The target was an ASCH domain-containing protein from Leeuwenhoekiella blandensis, with the sequence: MLGCVILKMVLGFKKQFVEKIKAGSKKHTIREDKKNRWKVGNKIHFATGIRTKAYNQFADGVCTLIEPFEVKYKYEDRKTTANVFVNNELLGQAIWFDCKLKSSSFSVDMLSANDGFTRTNDFFDWFDKDFKGKLIHWDLH

The starting design was an 83-residue minibinder: MKKAVRVNIEKLTEEQREKMRKVFADFVERFEATNLEGPPEFKSEEEAAYAFLNAAVNLLAKGRSVPGSEAQQELAESILKQQ

This is the structural model for those sequences.
């Protein structure tokens, strides 16, 4: 096992992210990693259709940075707040009133853009409840 | 983790300020952020562009990438070296 510590990781993506990854506008992904399997230096195969016969690797790269990531939601009367943490430090927040996004930190907007979304609200449609995992960065080959 | 970095706007050259405005305008074109539609906490588009630059510089100081072009990356890097 020790000789296999630098292992290949397969990351599956929906087709909408393929061109953004290739173009470099999607710079990271956020995944659960309860067993702490991700390590800097892991080789990455970027693919669509994982677990299907339509499996298609469309890029490869290497993991360059791994950061603990968390979203914590706070629900109040007519207000919902998403607090976003990276490396156990508050990155920023997003706030909805009556289910309409009313404000977000620029740091959260940048995170959303780097994760391949064109609107902050779309990012939170994906992460629509409390979440804990890793922010995984890469360099493409 | 590092504390927040505050970009000194008075030390920006006019060329850097033009790049700051361009980078912000380009981001707004591609990304629908709530704060970019004239939020109450910014007195002007210039102030919003500055806040955006400051956020980008802080992402770099923490080893995070910034969205956008090489020009955006280069501007943030040059500012971080100054500070």
């Amino acid at each position: 096992m020790l000789g296999c510590v630098i292992l290949k990781m397969v990351l599956g993506f929906k087709k909408q992210f393929v061109e953004k990854i290739k173009a470099g506008s999607k710079k990271h992904t956020i995944r659960e990693d309860k067993k702490n399997r991700w390590k800097v230096g892991n080789k990455i195969h970027f693919a669509t259709g994982i677990r299907t016969k339509a499996y298609n690797q469309f890029a490869d790269g290497v993991c360059t940075l791994i950061e603990p990531f968390e979203v914590k939601y706070k629900y109040e009367d007519r207000k919902t707040t998403a607090n976003v943490f990276v490396n156990n430090e508050l990155l920023g927040q997003a706030i909805w009133f009556d289910c309409k996004l009313k404000s977000s930190s620029f740091s959260v907007d940048m995170l959303s853009a780097n994760d391949g979304f064109t609107r902050t609200n779309d990012f939170f449609d994906w992460f629509d409840k409390d979440f804990k995992g890793k922010l995984i960065h890469w360099d493409l080959h | 983790m590092k504390k927040a970095v505050r970009v000194n706007i008075e030390k920006l050259t006019e060329e850097q300020r033009e790049k700051m405005r361009k980078v912000f305008a380009d981001f707004v074109e591609r990304f629908e952020a709530t704060n970019l539609e004239g939020p109450p906490e910014f007195k002007s588009e210039e102030e919003a562009a500055y806040a955006f630059l400051n956020a980008a510089v802080n992402l770099l100081a923490k080893g995070r990438s910034v969205p956008g072009s090489e020009a955006q990356q280069e501007l943030a890097e040059s500012i971080l070296k100054q500070q």

The site centred on a target helix bearing Phe106 and Met110, which met the binder's first two helices. Beside it, the target's Phe117 to Thr120 received the binder's Phe31 and Glu32, while the target's Glu67 and Glu89 formed salt bridges with the binder's Arg64 and Lys62. All structures and binding effects described here were computed, not measured. Each variant was compared with the best design up to that point, termed the parent sequence.

The first variant carried P39L, and its predicted affinity was higher. Pro39, in a binder loop, had made no lasting contact, whereas leucine reached the target's Phe106. Covering this aromatic ring plausibly outweighed the contacts lost by the binder's Phe27 and Phe31. The edit was kept.

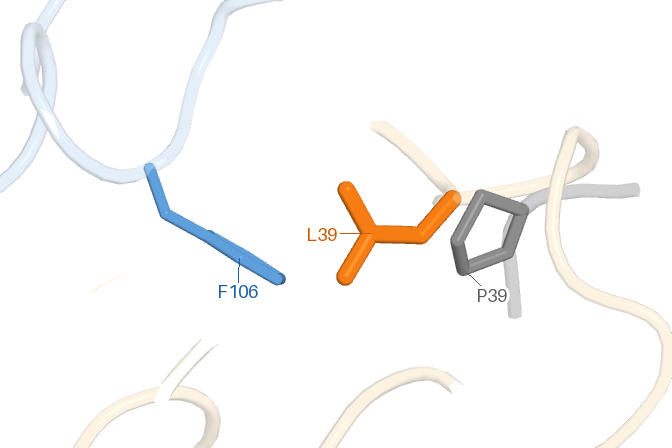
P39L beside target Phe106, with the old side chain in gray, the new one in orange and target residues in blue. Only one of the repeated predictions is pictured each time, with dashes for its possible hydrogen bonds; the text goes by what most predictions agree on, which may be fewer bonds.

With K62R and S65G together, computed binding went down. In the parent sequence, Lys62 in the second helix paired with the target's Glu89, while the loop residue Ser65 lay against the target's Lys27 and hydrogen-bonded through its backbone to Asn114. The variant could not be placed reliably, and the pair was discarded.

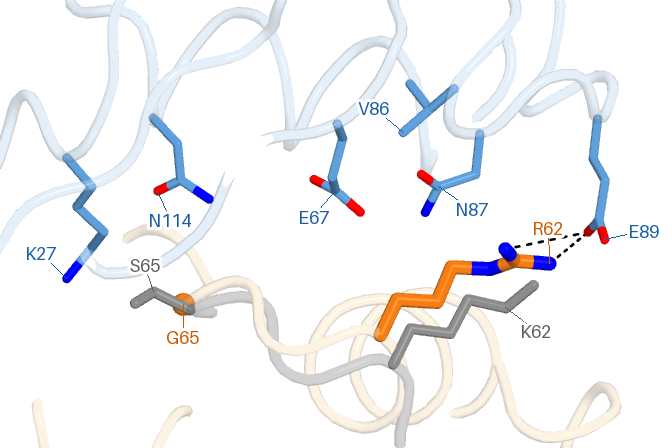
K62R and S65G with target Lys27, Glu67, Glu89 and Asn114.

S65G alone was predicted to be strongly deleterious, again leaving the binding geometry uncertain. Glycine retains the backbone needed to bond to the target's Asn114, but offers Lys27 no side chain and may have loosened the loop in this sequence. Ser65 stayed.

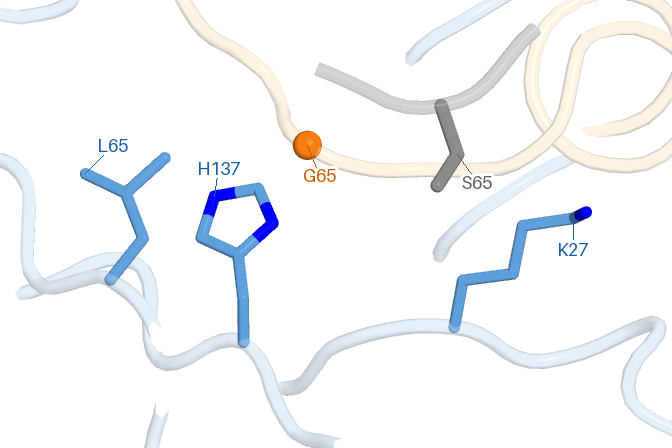
S65G overlaid on the earlier pose, with target Lys27, Leu65 and His137.

The combination of A4P, L36A and E37K was predicted to be advantageous and was adopted. None of these loop positions had held a steady contact, and afterwards only Ala36 grazed the target's Phe106. The binder's Phe27 regained the target's Ala113, and Phe31 regained Ser112 and Phe117, although Leu39 left Phe106. The benefit may have been indirect and could not be assigned to one edit.

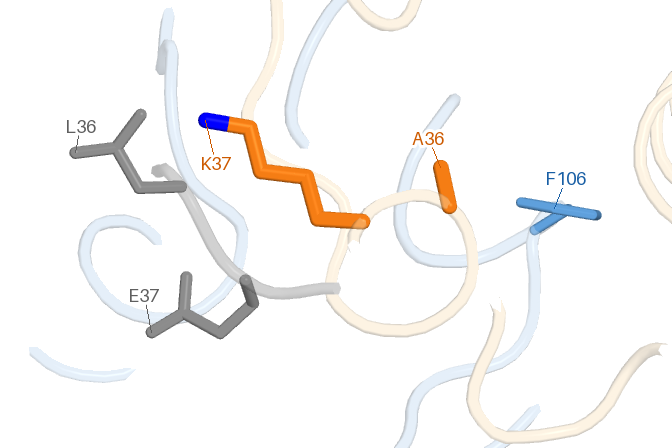
L36A and E37K near target Phe106, with the old binder overlaid on the new pose.

Pairing A56L with S65G was predicted to be neutral. Leucine in the second helix rested on the target's Met110, as alanine had. Gly65 made the backbone hydrogen bond to the target's Asn114, which Ser65 had only brushed in this parent sequence. The cost of glycine thus appeared to depend on the surrounding sequence. Neither edit was retained.

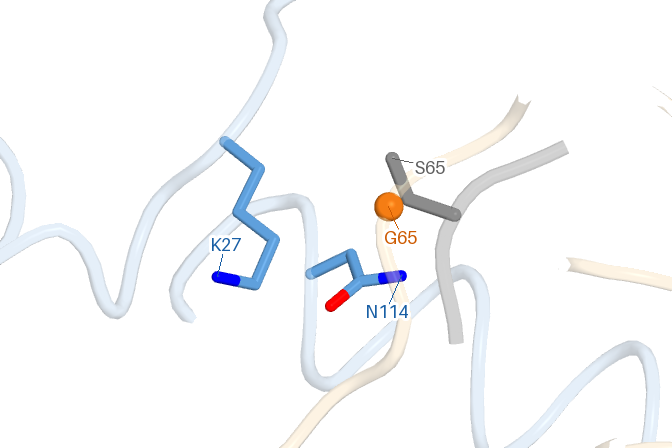
S65G with target Lys27 and Asn114.

For F24L with E32R, predicted affinity was far lower, and no dependable pose emerged. Phe24 in the first helix had contacted the target's Phe106, while the loop residue Glu32 had lain against Arg119 and shared a backbone hydrogen bond with Thr118. Losing an aromatic ring or placing one arginine beside another could each have been responsible. Both edits were dropped.

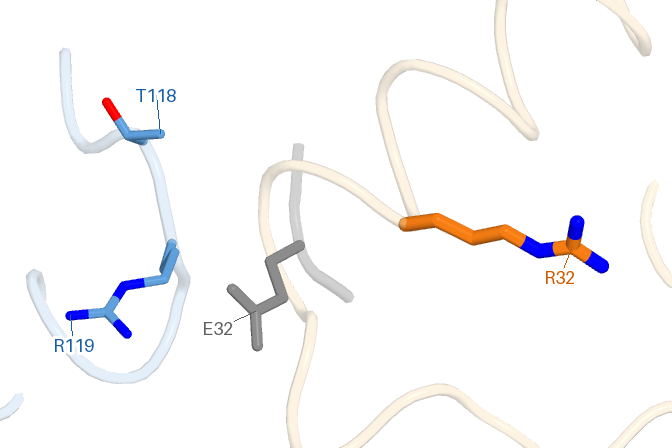
E32R with target Thr118 and Arg119.

A51P was predicted to be severely damaging and was rejected. Ala51 had faced the target's Phe106 from within the second helix. Proline lacks the amide hydrogen that helical bonding requires, so it probably distorted this helix, consistent with the absence of a reliable modelled complex.

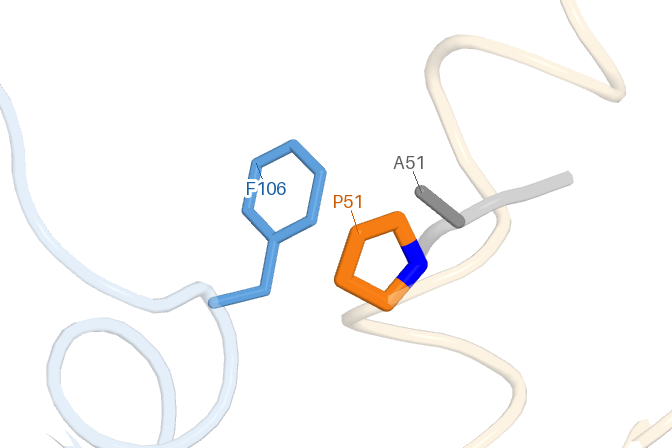
A51P overlaid on the earlier pose, with target Phe106.

When L59F was combined with K62R, computed binding went up. Leu59 in the second helix had reached only the target's Met110, but phenylalanine also covered Leu91, Ser107 and Leu111. Arg62 preserved the salt bridge to the target's Glu89, and the binder's Glu32 regained one with Arg119. Better filling of a largely hydrophobic patch was the likeliest explanation, although neither edit was tested alone. Both entered the parent sequence.

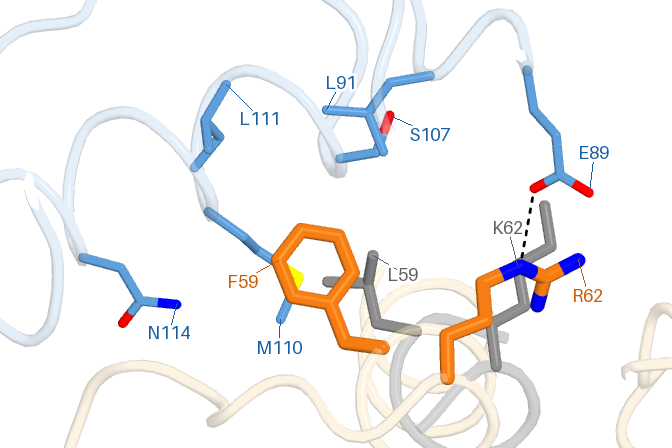
L59F and K62R with target Glu89, Leu91, Ser107, Met110 and Leu111.

R30Q, E41A and F59Y were together predicted to be tolerated, without gain. Position 30 stayed at the fringe of the target's Thr118, and position 41 lost a faint contact with Ser103. Tyr59 still lay against the target's Leu91, Ser107 and Met110 and added hydrogen bonds to the backbone of Ser107 and Leu111, suggesting that the patch could accept either ring. The parent sequence stood.

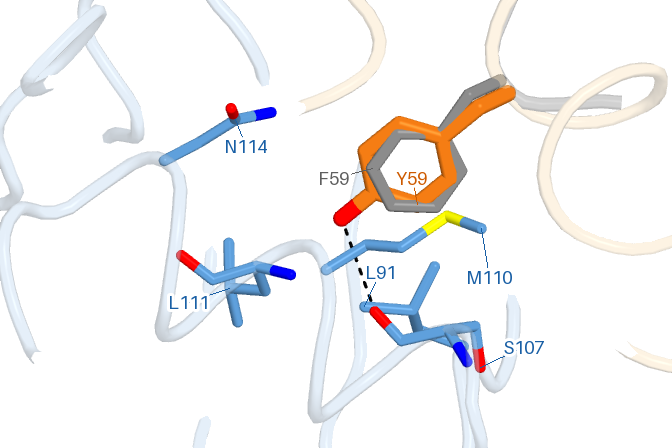
F59Y with target Leu91, Ser107, Met110 and Leu111.

The predicted effect of F27V, F31Q and R64Y was strongly negative, and the variant lacked a credible pose. Phe27 had covered the target's Asp109 and Ala113, Phe31 had spanned seven target residues between Asp109 and Thr120, and Arg64 had paired with Glu67 while contacting Val86 and His137. Two rings and a positive charge were removed at once, so their individual importance remained unresolved. The variant was set aside.

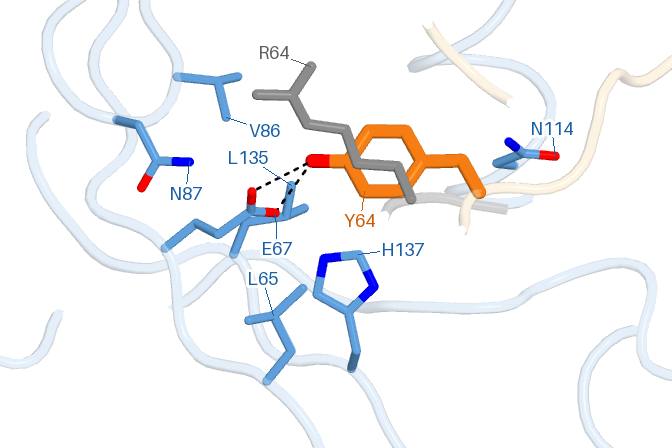
R64Y with target Glu67, Val86 and His137.

Q72M left computed binding essentially unchanged and was not kept. Methionine in the third helix settled against the target's Met110, which glutamine had only skimmed. Contacts lost by the binder's Asn35, Arg64 and Val66 may have offset this hydrophobic addition.

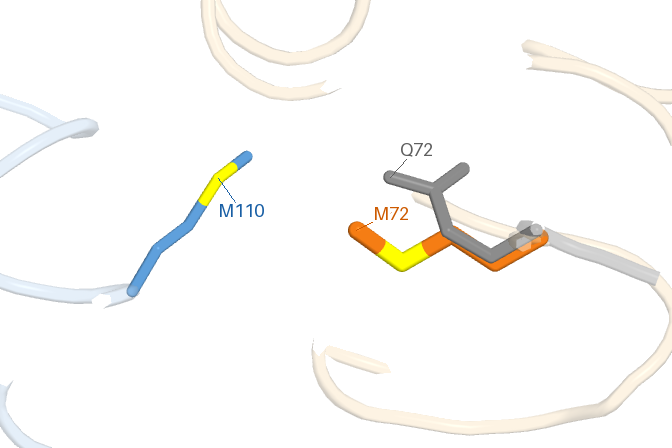
Q72M with target Met110.

For L60A with S65G, predicted affinity was about the same, and neither edit was carried forward. Position 60, in the second helix, had no steady target contact as either residue. Gly65 lost the target's Lys27 but kept the backbone bond to Asn114, again suggesting that the serine side chain was dispensable in some backgrounds.

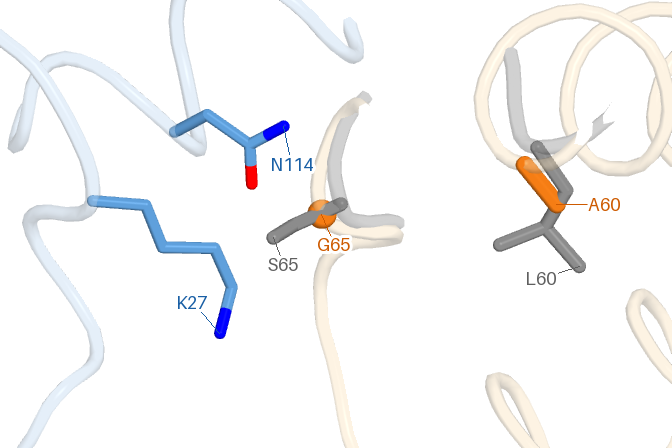
L60A and S65G with target Lys27 and Asn114.

A51E was predicted to be neutral and was not adopted. Glutamate lay against the target's Phe106 just as alanine had. Since a larger, charged residue was accommodated, the earlier result with proline probably reflected backbone geometry rather than lack of room.

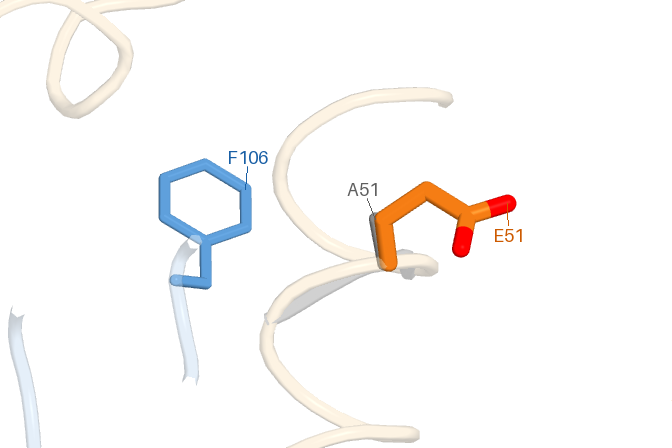
A51E with target Phe106.

With F59R, computed binding went down sharply, and the complex could not be modelled with confidence. Phe59 had occupied the patch formed by the target's Leu91, Ser107, Met110 and Leu111. Unlike leucine, phenylalanine or tyrosine, arginine would bring a charge into these mostly nonpolar surroundings, presumably at a high desolvation cost. Phe59 remained.

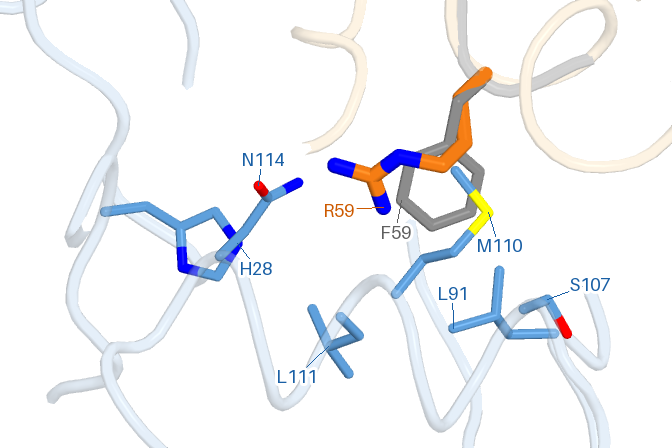
F59R overlaid on the earlier pose, with target Leu91, Ser107, Met110 and Leu111.

The adjacent loop edits A33G and T34A were predicted to be beneficial and were kept. Thr34 had lain against the target's Leu101, whereas Ala34 also reached Ser103 and Ser104, forming a backbone hydrogen bond to the latter. Gly33 made only light contacts, and the binder's Glu41 gained a hydrogen bond to the target's Ser103. Together, the smaller residues seemed to let the loop approach this target strand more closely.

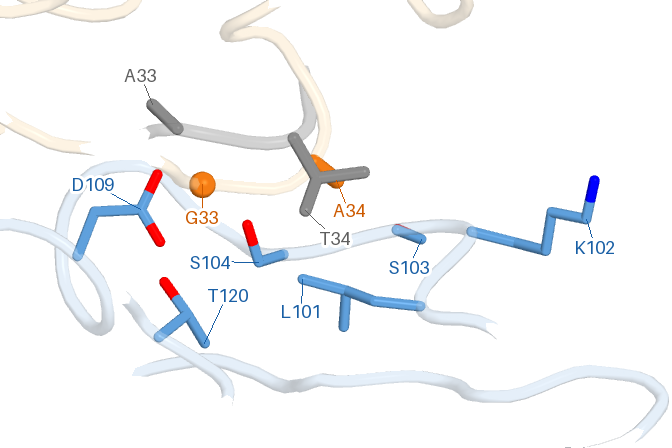
A33G and T34A with target Leu101, Ser103, Ser104, Asp109 and Thr120.

F42Y, A56L and Q72S had a positive predicted effect and were incorporated. Tyr42, in a loop, kept the contact with the target's Phe106, Leu56 kept Met110, and position 72 stayed clear of the target. The binder's Phe27 and Ala55 gained contacts with Met110, and Glu41 bonded to the backbone of the target's Ser104, while Phe59, Arg64 and Val66 each lost a contact. These mixed shifts did not clearly explain the gain or single out an edit.

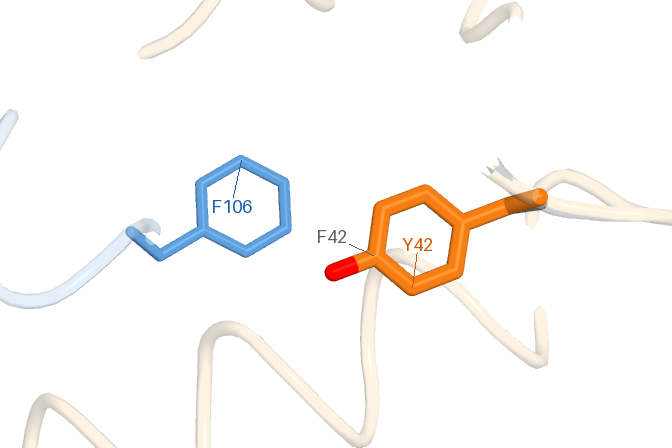
F42Y with target Phe106.

This last variant was the best overall, with a confidently modelled interface and far higher predicted affinity than the starting design. Its sequence was: MKKPVRVNIEKLTEEQREKMRKVFADFVERFEGANAKGLPEYKSEEEAAYAFLNALVNFLARGRSVPGSEASQELAESILKQQ

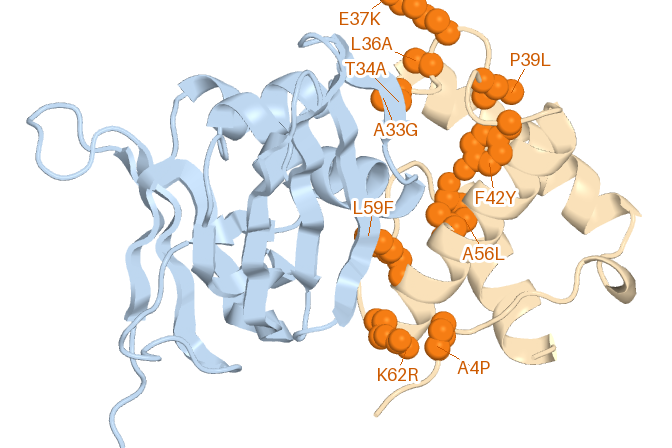
The final complex, with the target in pale blue, the binder in pale orange and side chains that differ from the start as orange spheres.

Overall, the predictions favored a hydrophobic binder face around the target's Phe106 and Met110, supplied chiefly by Phe24, Phe27, Tyr42, Phe52, Ala55 and Leu56. They favored an uncharged aromatic ring at binder position 59, beside the target's Ser107 and Leu111, and small residues at 33 and 34, near its Leu101 to Ser104 strand. Every retained design also had Phe31 near the target's Phe117 to Thr120, an acid at 32 near Arg119, and bases at 62 and 64 facing Glu89 and Glu67. The predictions disfavored proline at binder position 51, arginine at 59, and the combined edits that removed interface phenylalanines along with charge complementarity. Glycine at 65 brought no predicted gain and, in one background, a large loss.